# Designing a minibinder for a ketosteroid isomerase-related protein

The target is a ketosteroid isomerase-related protein from Actinomycetes.

Target sequence: MTERDHGVAGPREIVERLRRGLLGEAGAVEFTEDAVYETPFALPGMARRFTGRAAIQRHLADRAAEGMRAALDIREAVATIYDTTDPEVVAFEFDLSGVRSENAAALAGTPFRFTSSIGVLRARDGQIAHWRDFPNFLGGAEAAGALPRLAALLGGQTMP

Starting binder sequence: SEEEEEILSDLLILVAILPWQYGGGGENDDSNDAPLRIIVDLMRNNPDYSDEMVERVIRQWRAR

Predicted structure:
């Protein structure tokens, strides 16, 4: 019954590959052609759903390149993985640590640590079929030293 | 001033970290300006930020 599944990556192994990708390992994961990637906590007016391998890969490549170069030099990533009653599905947390980059100005070179995201991921045929990603934007802003600025920026908003 | 430079630096950091929580600006977005647009919109809806500061954020982000 399971012989054909030997060597096919399950959702736990796929999350481990995502973790290694956060540290710079290229080509770690594949999406199914019809995969769905969601970001349910994205701000109103922003895209919260991406459909199809090409759209997802472009989005994630842009995100990783910009985020890592701006303020945080990620040196360690830890995954905490929770099995579910569905063998295709896991939930997980990523915790990132490292040093703040030169773009963090007065904080450059100091250490940071935060939980960067929570996710729920469905695997199919060794690939990601569905990924709900819940990035910790406030934690990222705090790690980068910009949380007081974000609070001030939001606190002064006027409503039309 | 030195205070204004710190504000600018913080705003550019915020532009940089938004991709962790938000993807590009849609299915056919040909630019990496979606995070910049979000921060600029927030600044423009906040009377504490001048048009001059908005232009500085845009200019310095695009010069990277």
């Amino acid at each position: 019954m399971t012989e054909r599944d030997h060597g096919v990556a399950g959702p736990r192994e796929i999350v481990e590959r995502l973790r290694r990708g956060l540290l710079g390992e290229a080509g770690a994961v594949e999406f199914t052609e019809d995969a769905v990637y969601e970001t349910p906590f994205a701000l109103p007016g922003m895209a919260r759903r991406f459909t199809g391998r090409a759209a997802i890969q472009r989005h994630l490549a842009d995100r990783a390149a910009e985020g890592m170069r701006a303020a945080l030099d990620i040196r360690e990533a830890v995954a905490t993985i929770y099995d579910t009653t569905d063998p295709e599905v896991v939930a997980f947390e990523f915790d990132l640590s490292g040093v703040r980059s030169e773009n963090a100005a007065a904080l450059a070179g100091t250490p940071f640590r935060f939980t960067s995201s929570i996710g729920v991921l469905r695997a199919r045929d060794g690939q990601i079929a569905h990924w709900r990603d819940f990035p910790n934007f406030l934690g990222g802003a705090e790690a980068a030293g910009a949380l007081p600025r974000l609070a001030a920026l939001l606190g002064g908003q006027t409503m039309p | 001033s030195e205070e204004e430079e710190e504000i600018l630096s913080d705003l550019l950091i915020l532009v940089a970290i938004l991709p962790w929580q938000y993807g590009g600006g849609g299915e056919n977005d040909d630019s990496n300006d979606a995070p910049l647009r979000i921060i600029v919109d927030l600044m423009r809806n906040n009377p504490d930020y001048s048009d001059e500061m908005v232009e500085r954020v845009i200019r310095q982000w695009r010069a990277r």

All structures and binding effects here are model predictions, and experiments might show something different.

## Helix 1, helix 2 and the adjoining loops

In the binder, P19 of helix 1 makes a backbone hydrogen bond to target R63. Loop residue N46 hydrogen-bonds to the backbone of target A152 and L153 and lies against G156. True or false: P19->L/N46->Q would cost the binder some of its predicted binding?

True, a great deal is lost, and the model cannot place the variant reliably. The longer glutamine may overshoot the backbone groups that asparagine reaches, but either substitution could be responsible.

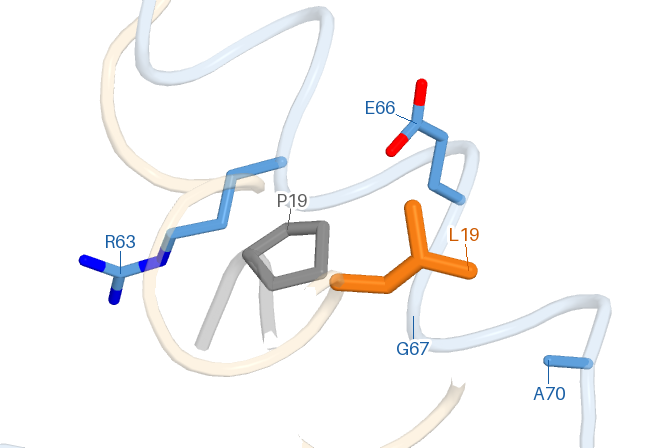
P19->L near target R63, E66, G67 and A70, with the variant laid onto the earlier pose; in close-ups, old side chains are gray, new ones orange and target residues blue. Only one of the repeated predictions is pictured each time, with dashes for its possible hydrogen bonds; the text follows the consensus of the predictions, so the two can differ.

Binder L42, in helix 2, rests against target L153, L154 and Q157 and makes a backbone hydrogen bond to Q157. Binder Y49, in the following loop, also meets L153. Can L42->Y/Y49->T be regarded as beneficial?

No, it is predicted to be highly detrimental, leaving no dependable binding pose. Tyrosine may crowd the target's leucines, while threonine may be too short to cover L153.

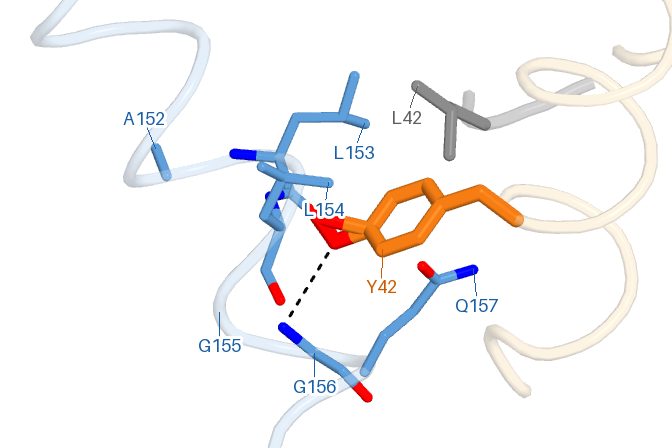
L42->Y beside the target stretch from A152 to Q157.

Binder I39, a turn before L42, shares its contact with target L153. Would you expect I39->V/L42->Q to destabilise the complex?

Yes, the complex is likely much less stable, and its arrangement becomes uncertain. One side chain shrinks and the other turns polar, which plausibly weakens the hydrophobic contact. The starting design remains the running best.

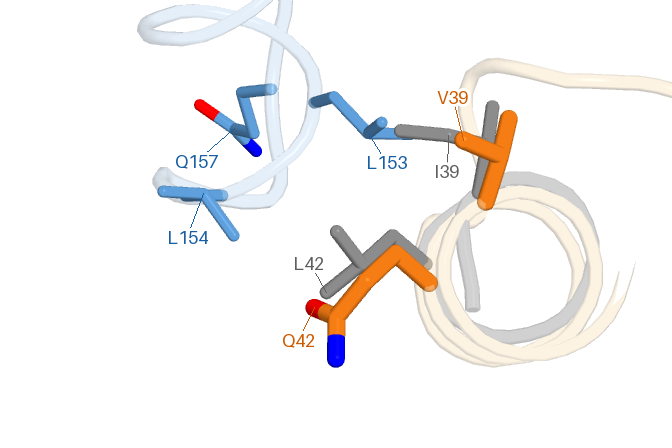
I39->V/L42->Q with target L153, L154 and Q157.

Binder D10, in helix 1, lies against target R149 and forms a salt bridge with it, while loop residue G25 has no lasting target contact. Is D10->E/G25->A predicted to improve on the running best?

Yes, it is a clear improvement, and both substitutions carry forward in the new running best. E10 keeps the salt bridge and packing, and A25 grazes target H59. Glutamate generally suits a helix better than aspartate, and alanine may steady the loop, but this round cannot apportion the credit.

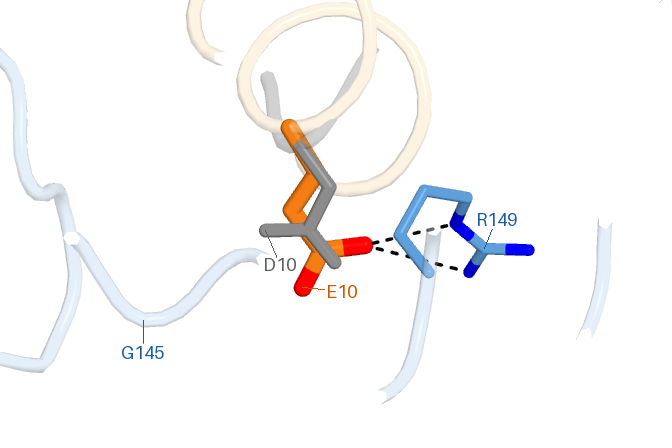
D10->E with target G145 and R149.

Binder N45, at the end of helix 2, is linked to target T158 by backbone hydrogen bonding. Does N45->A improve predicted binding?

No, it makes it worse. A45 keeps the bonding to T158, but binder I39 loses contact with target L153. Helix 2 may sit a little differently, though the local contacts do not explain why.

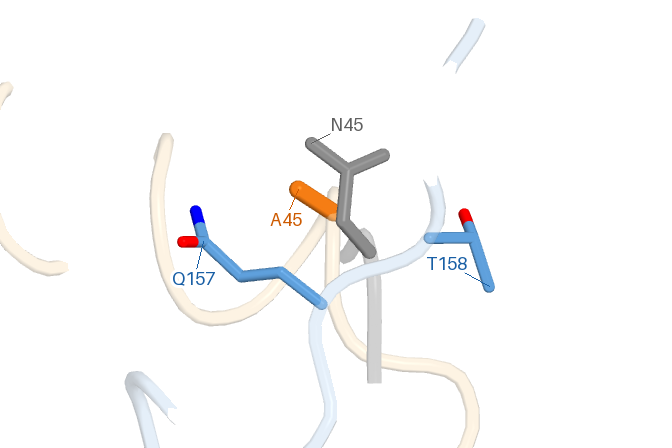
N45->A with target Q157 and T158.

Binder L11, in helix 1, leans on target R149, and binder L42 sits against target L153, L154 and Q157. True or false: L11->I/L42->R would cost predicted binding?

True, the loss is large, and no trustworthy pose emerges. A charge beside the target's leucines is a plausible cause, although the branching of isoleucine could also disturb helix 1.

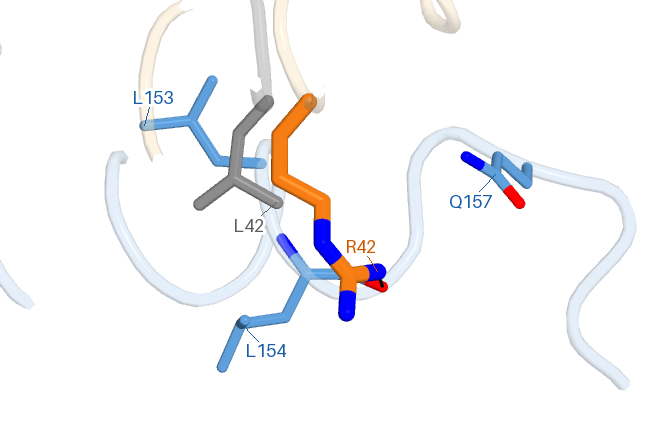
L42->R with target L153, L154 and Q157.

Binder loop residue N32 only brushes target E66, and R64, at the binder's C-terminus, only brushes target A70. Can N32->P/R64->E be regarded as beneficial?

No, it is predicted to be inconsequential and is not kept. P32 still skims E66, and E64 gains a salt bridge with target R69, while binder I38 loses contact with target L43. The changes may cancel out, or an exposed salt bridge may simply be worth little.

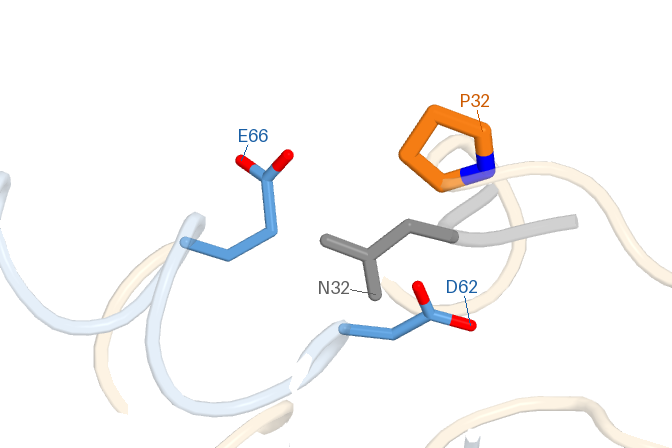
N32->P with target D62 and E66.

## The binder's contacts from target A146 to T158

Binder P47, in the loop after helix 2, rests on target T158, just along from the L153, L154 and Q157 that binder L42 touches. Would you expect L42->V/P47->D to destabilise the complex?

Yes, the predicted destabilisation is severe, with no convincing placement of the binder. Valine may fall short of the target's leucines, and losing proline may loosen the loop.

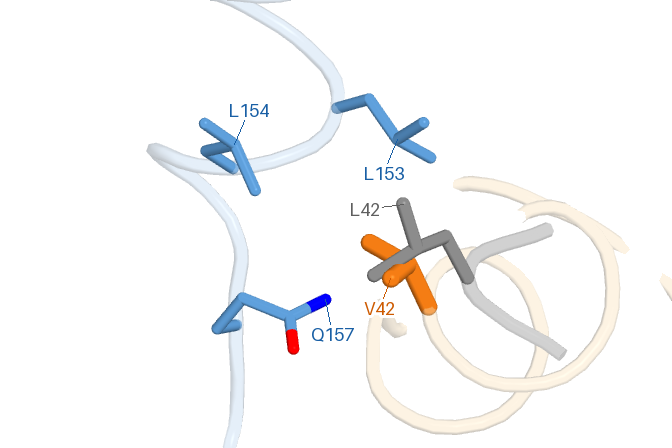
L42->V with target L153, L154 and Q157.

Is L42->F, which changes only the binder side chain lying against target L153, L154 and Q157, predicted to improve on the running best?

No, it is a long step backward, and the model finds no reliable pose. Here position 42 alone accounts for the loss. Phenylalanine is hydrophobic too, so the site probably depends on leucine's size and shape as well as its nonpolar character.

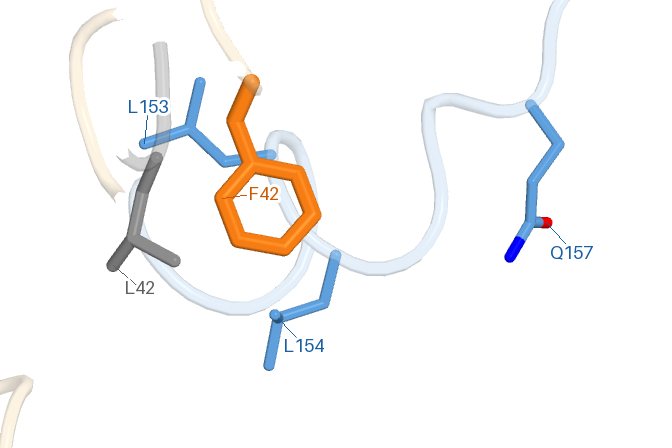
L42->F with target L153, L154 and Q157.

Binder L14, in helix 1, nestles against target A146, R149 and L150. Binder N28, in a loop, makes no consistent contact. Does L14->F/N28->T improve predicted binding?

No, it makes it far worse, and the docking becomes uncertain. A rigid ring may not fit against this target helix, though an effect of T28 on the loop cannot be excluded.

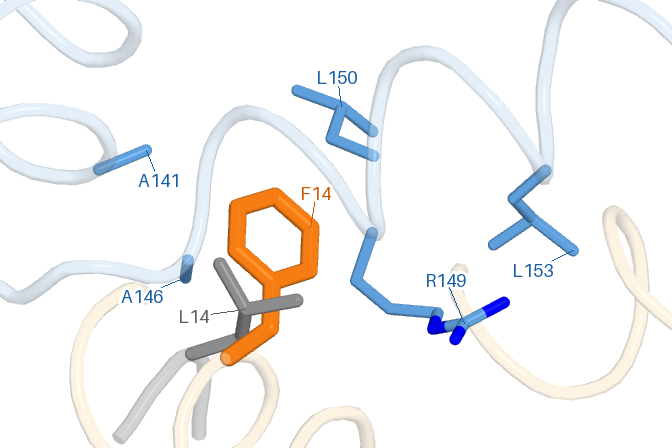
L14->F among target A141, A146, R149, L150 and L153.

Binder I7 and L11, a turn apart in helix 1, both lie against target R149. True or false: I7->D/L11->Q would cost predicted binding?

True, the cost is heavy, and the variant has no well-defined pose. Aspartate might seem a natural partner for arginine, but arginine also has a nonpolar stem. Two polar replacements probably give up the packing along it.

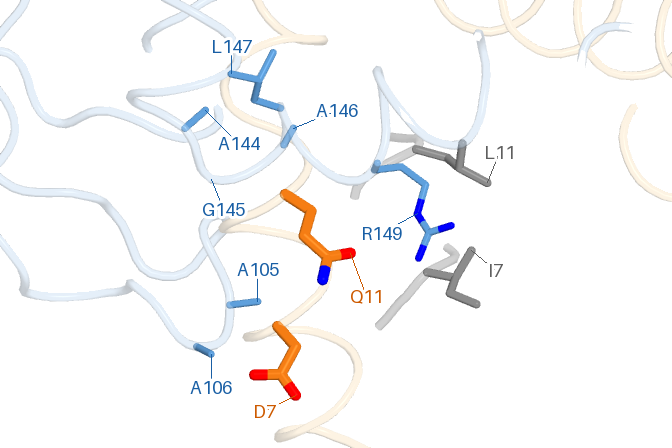
I7->D/L11->Q near target A144, G145, A146 and R149, with the variant laid onto the earlier pose.

Binder M43, in helix 2, touches target L153. Can M43->G be regarded as beneficial?

No, it is predicted to be very detrimental, and the model cannot settle on a complex. Glycine removes the side chain and tends to weaken helices, so both the L153 contact and the support for binder L42 may suffer.

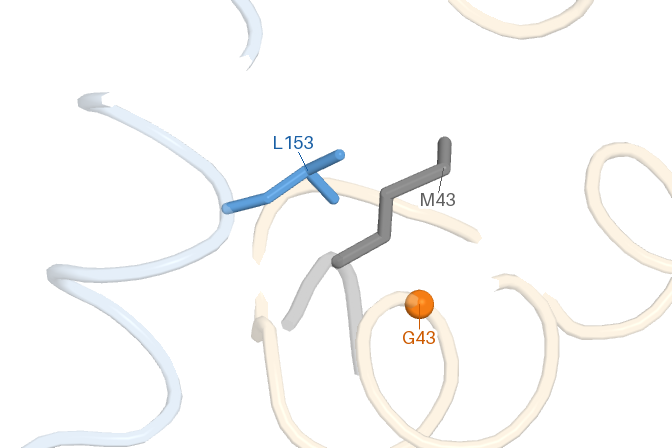
M43->G with target L153.

Binder L14 meets target A146, R149 and L150, while binder L42 meets target L153, L154 and Q157. Would you expect L14->F/L42->Q to destabilise the complex?

Yes, it is likely to be greatly destabilised, again without a credible pose. Each substitution has already appeared in a poorly faring pair. That casts suspicion on both, without isolating either.

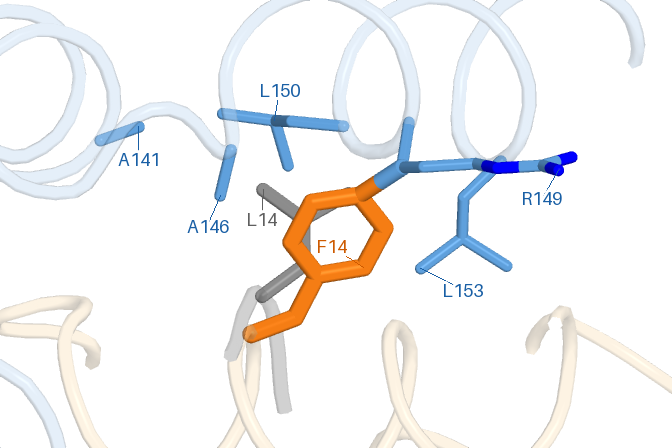
L14->F with target A146, R149, L150 and their neighbours.

## The central face and the helix 2 edge

In the binder's helix 1, I13 contacts target A71 and A146, and I17 contacts target F137. Is I13->A/I17->V predicted to improve on the running best?

No, the two are roughly equal, and the running best stays. The binder shifts: A13 lightly touches target N103, A144 and A146, while V17 settles against G140, A141 and A144. This face seems able to accommodate smaller nonpolar side chains by repacking.

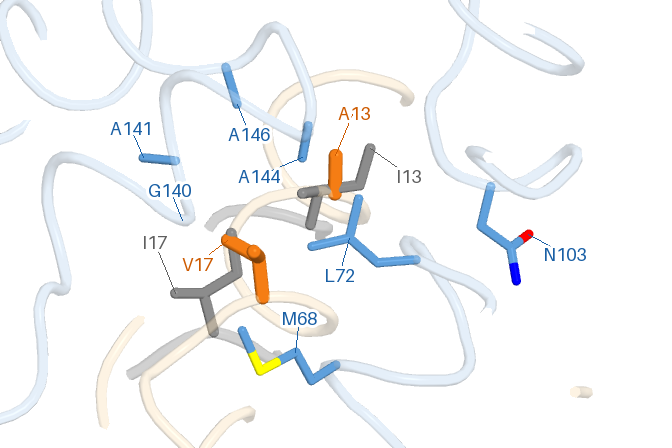
I13->A/I17->V near target N103, G140, A141, A144 and A146.

Binder Y22, at the end of helix 1, sits among target F41, A42, M46 and F137, and binder N45 has backbone bonding to target T158. Does Y22->F/N45->A improve predicted binding?

No, it makes it much worse. F22 only skims target M46, A47, F50 and H59. A45 has no lasting contact, and binder L42 loses its packing and hydrogen bond with target Q157. Since N45->A alone does less predicted harm, tyrosine's hydroxyl may help hold the ring in place.

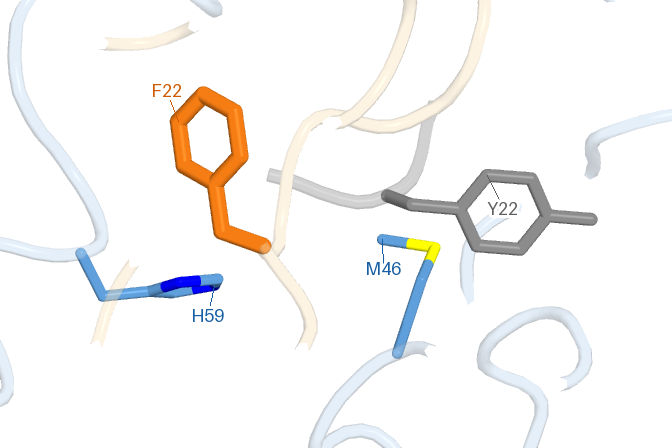
Y22->F with target M46 and H59, the old binder laid onto the new pose.

In the running best, binder Y49 hydrogen-bonds to target R149 and rests on L153, while binder N45 bonds to target T158. True or false: N45->W/Y49->F would cost predicted binding?

True, much of it is lost, and the binder's position becomes doubtful. Phenylalanine lacks the hydroxyl that can bond to R149, and tryptophan may be too bulky at the helix end. Their effects cannot be separated.

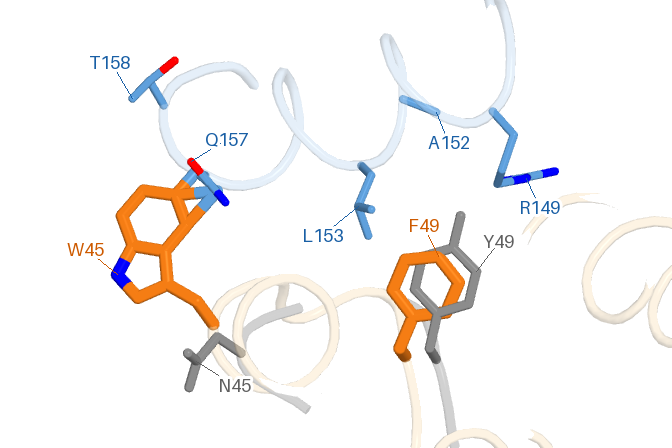
N45->W/Y49->F with target R149, A152, L153, Q157 and T158.

Binder P19, in helix 1, has only a glancing contact with target R63 in the running best. Can P19->H be regarded as beneficial?

Yes, it is predicted to be highly beneficial, and the variant becomes the running best. H19 lies against target E66. Nearby, binder A16 gains contact with target R69, binder I17 with target A144, and binder L18 with target L43.

Replacing proline may let helix 1 seat more closely, and a polar ring suits the neighbouring glutamate. The earlier P19->L also removes proline, but comes with N46->Q, so it cannot show whether histidine itself is needed.

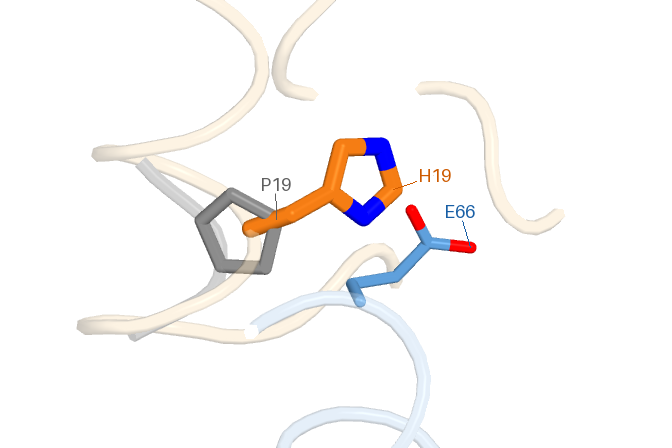
P19->H with target E66.

Binder I39, in helix 2, rests against target L153. Would you expect I39->K to destabilise the complex?

Yes, a large loss of stability is predicted, and no reliable pose remains. Lysine puts a charge beside a hydrophobic side chain and probably cannot reproduce isoleucine's compact fit.

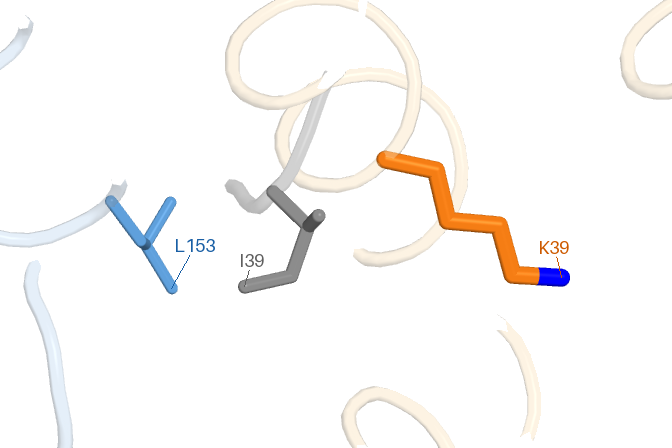
I39->K with target L153.

## What this target wants from a binder

The best design overall carries D10->E/P19->H/G25->A. It is predicted to bind far better than the start, with a confidently modelled interface.

Final binder sequence: SEEEEEILSELLILVAILHWQYGGAGENDDSNDAPLRIIVDLMRNNPDYSDEMVERVIRQWRAR

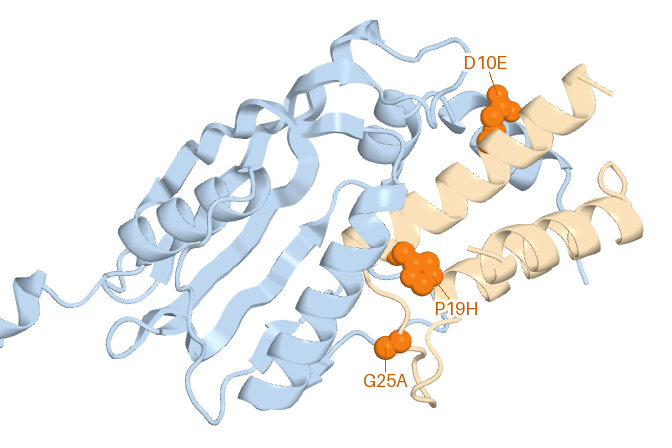
The final complex, with the target pale blue, the binder pale orange and the side chains that differ from the start as orange spheres.

The predictions favor a closely fitted hydrophobic patch around target L153, supplied by binder I39, L42, M43 and Y49. Single substitutions argue against charge at 39, phenylalanine at 42 and glycine at 43, and every variant lacking L42 fares poorly. At the edge of this patch they favor N45 over alanine. Binder N46 and P47 also seem worth keeping, though they are changed only in pairs.

Along helix 1, the predictions favor nonpolar side chains at 7 and 11 against target R149, glutamate at 10 for the salt bridge, and leucine at 14 against target A146 and L150. This evidence also comes from paired substitutions. Positions 13 and 17 tolerate smaller side chains, and histidine in place of proline at 19 gives the largest predicted gain.

In the final model, binder W20 sits among target L72, I74, L96 and F114, though it is never varied. Binder Y22 lies against target F41, A42 and M46 and hydrogen-bonds to the backbone of P135, while binder A25 meets target A47 and F50. Overall, the predictions favor preserving these fitted side chains and their hydrogen bonds, and avoiding extra bulk or charge in the hydrophobic patches.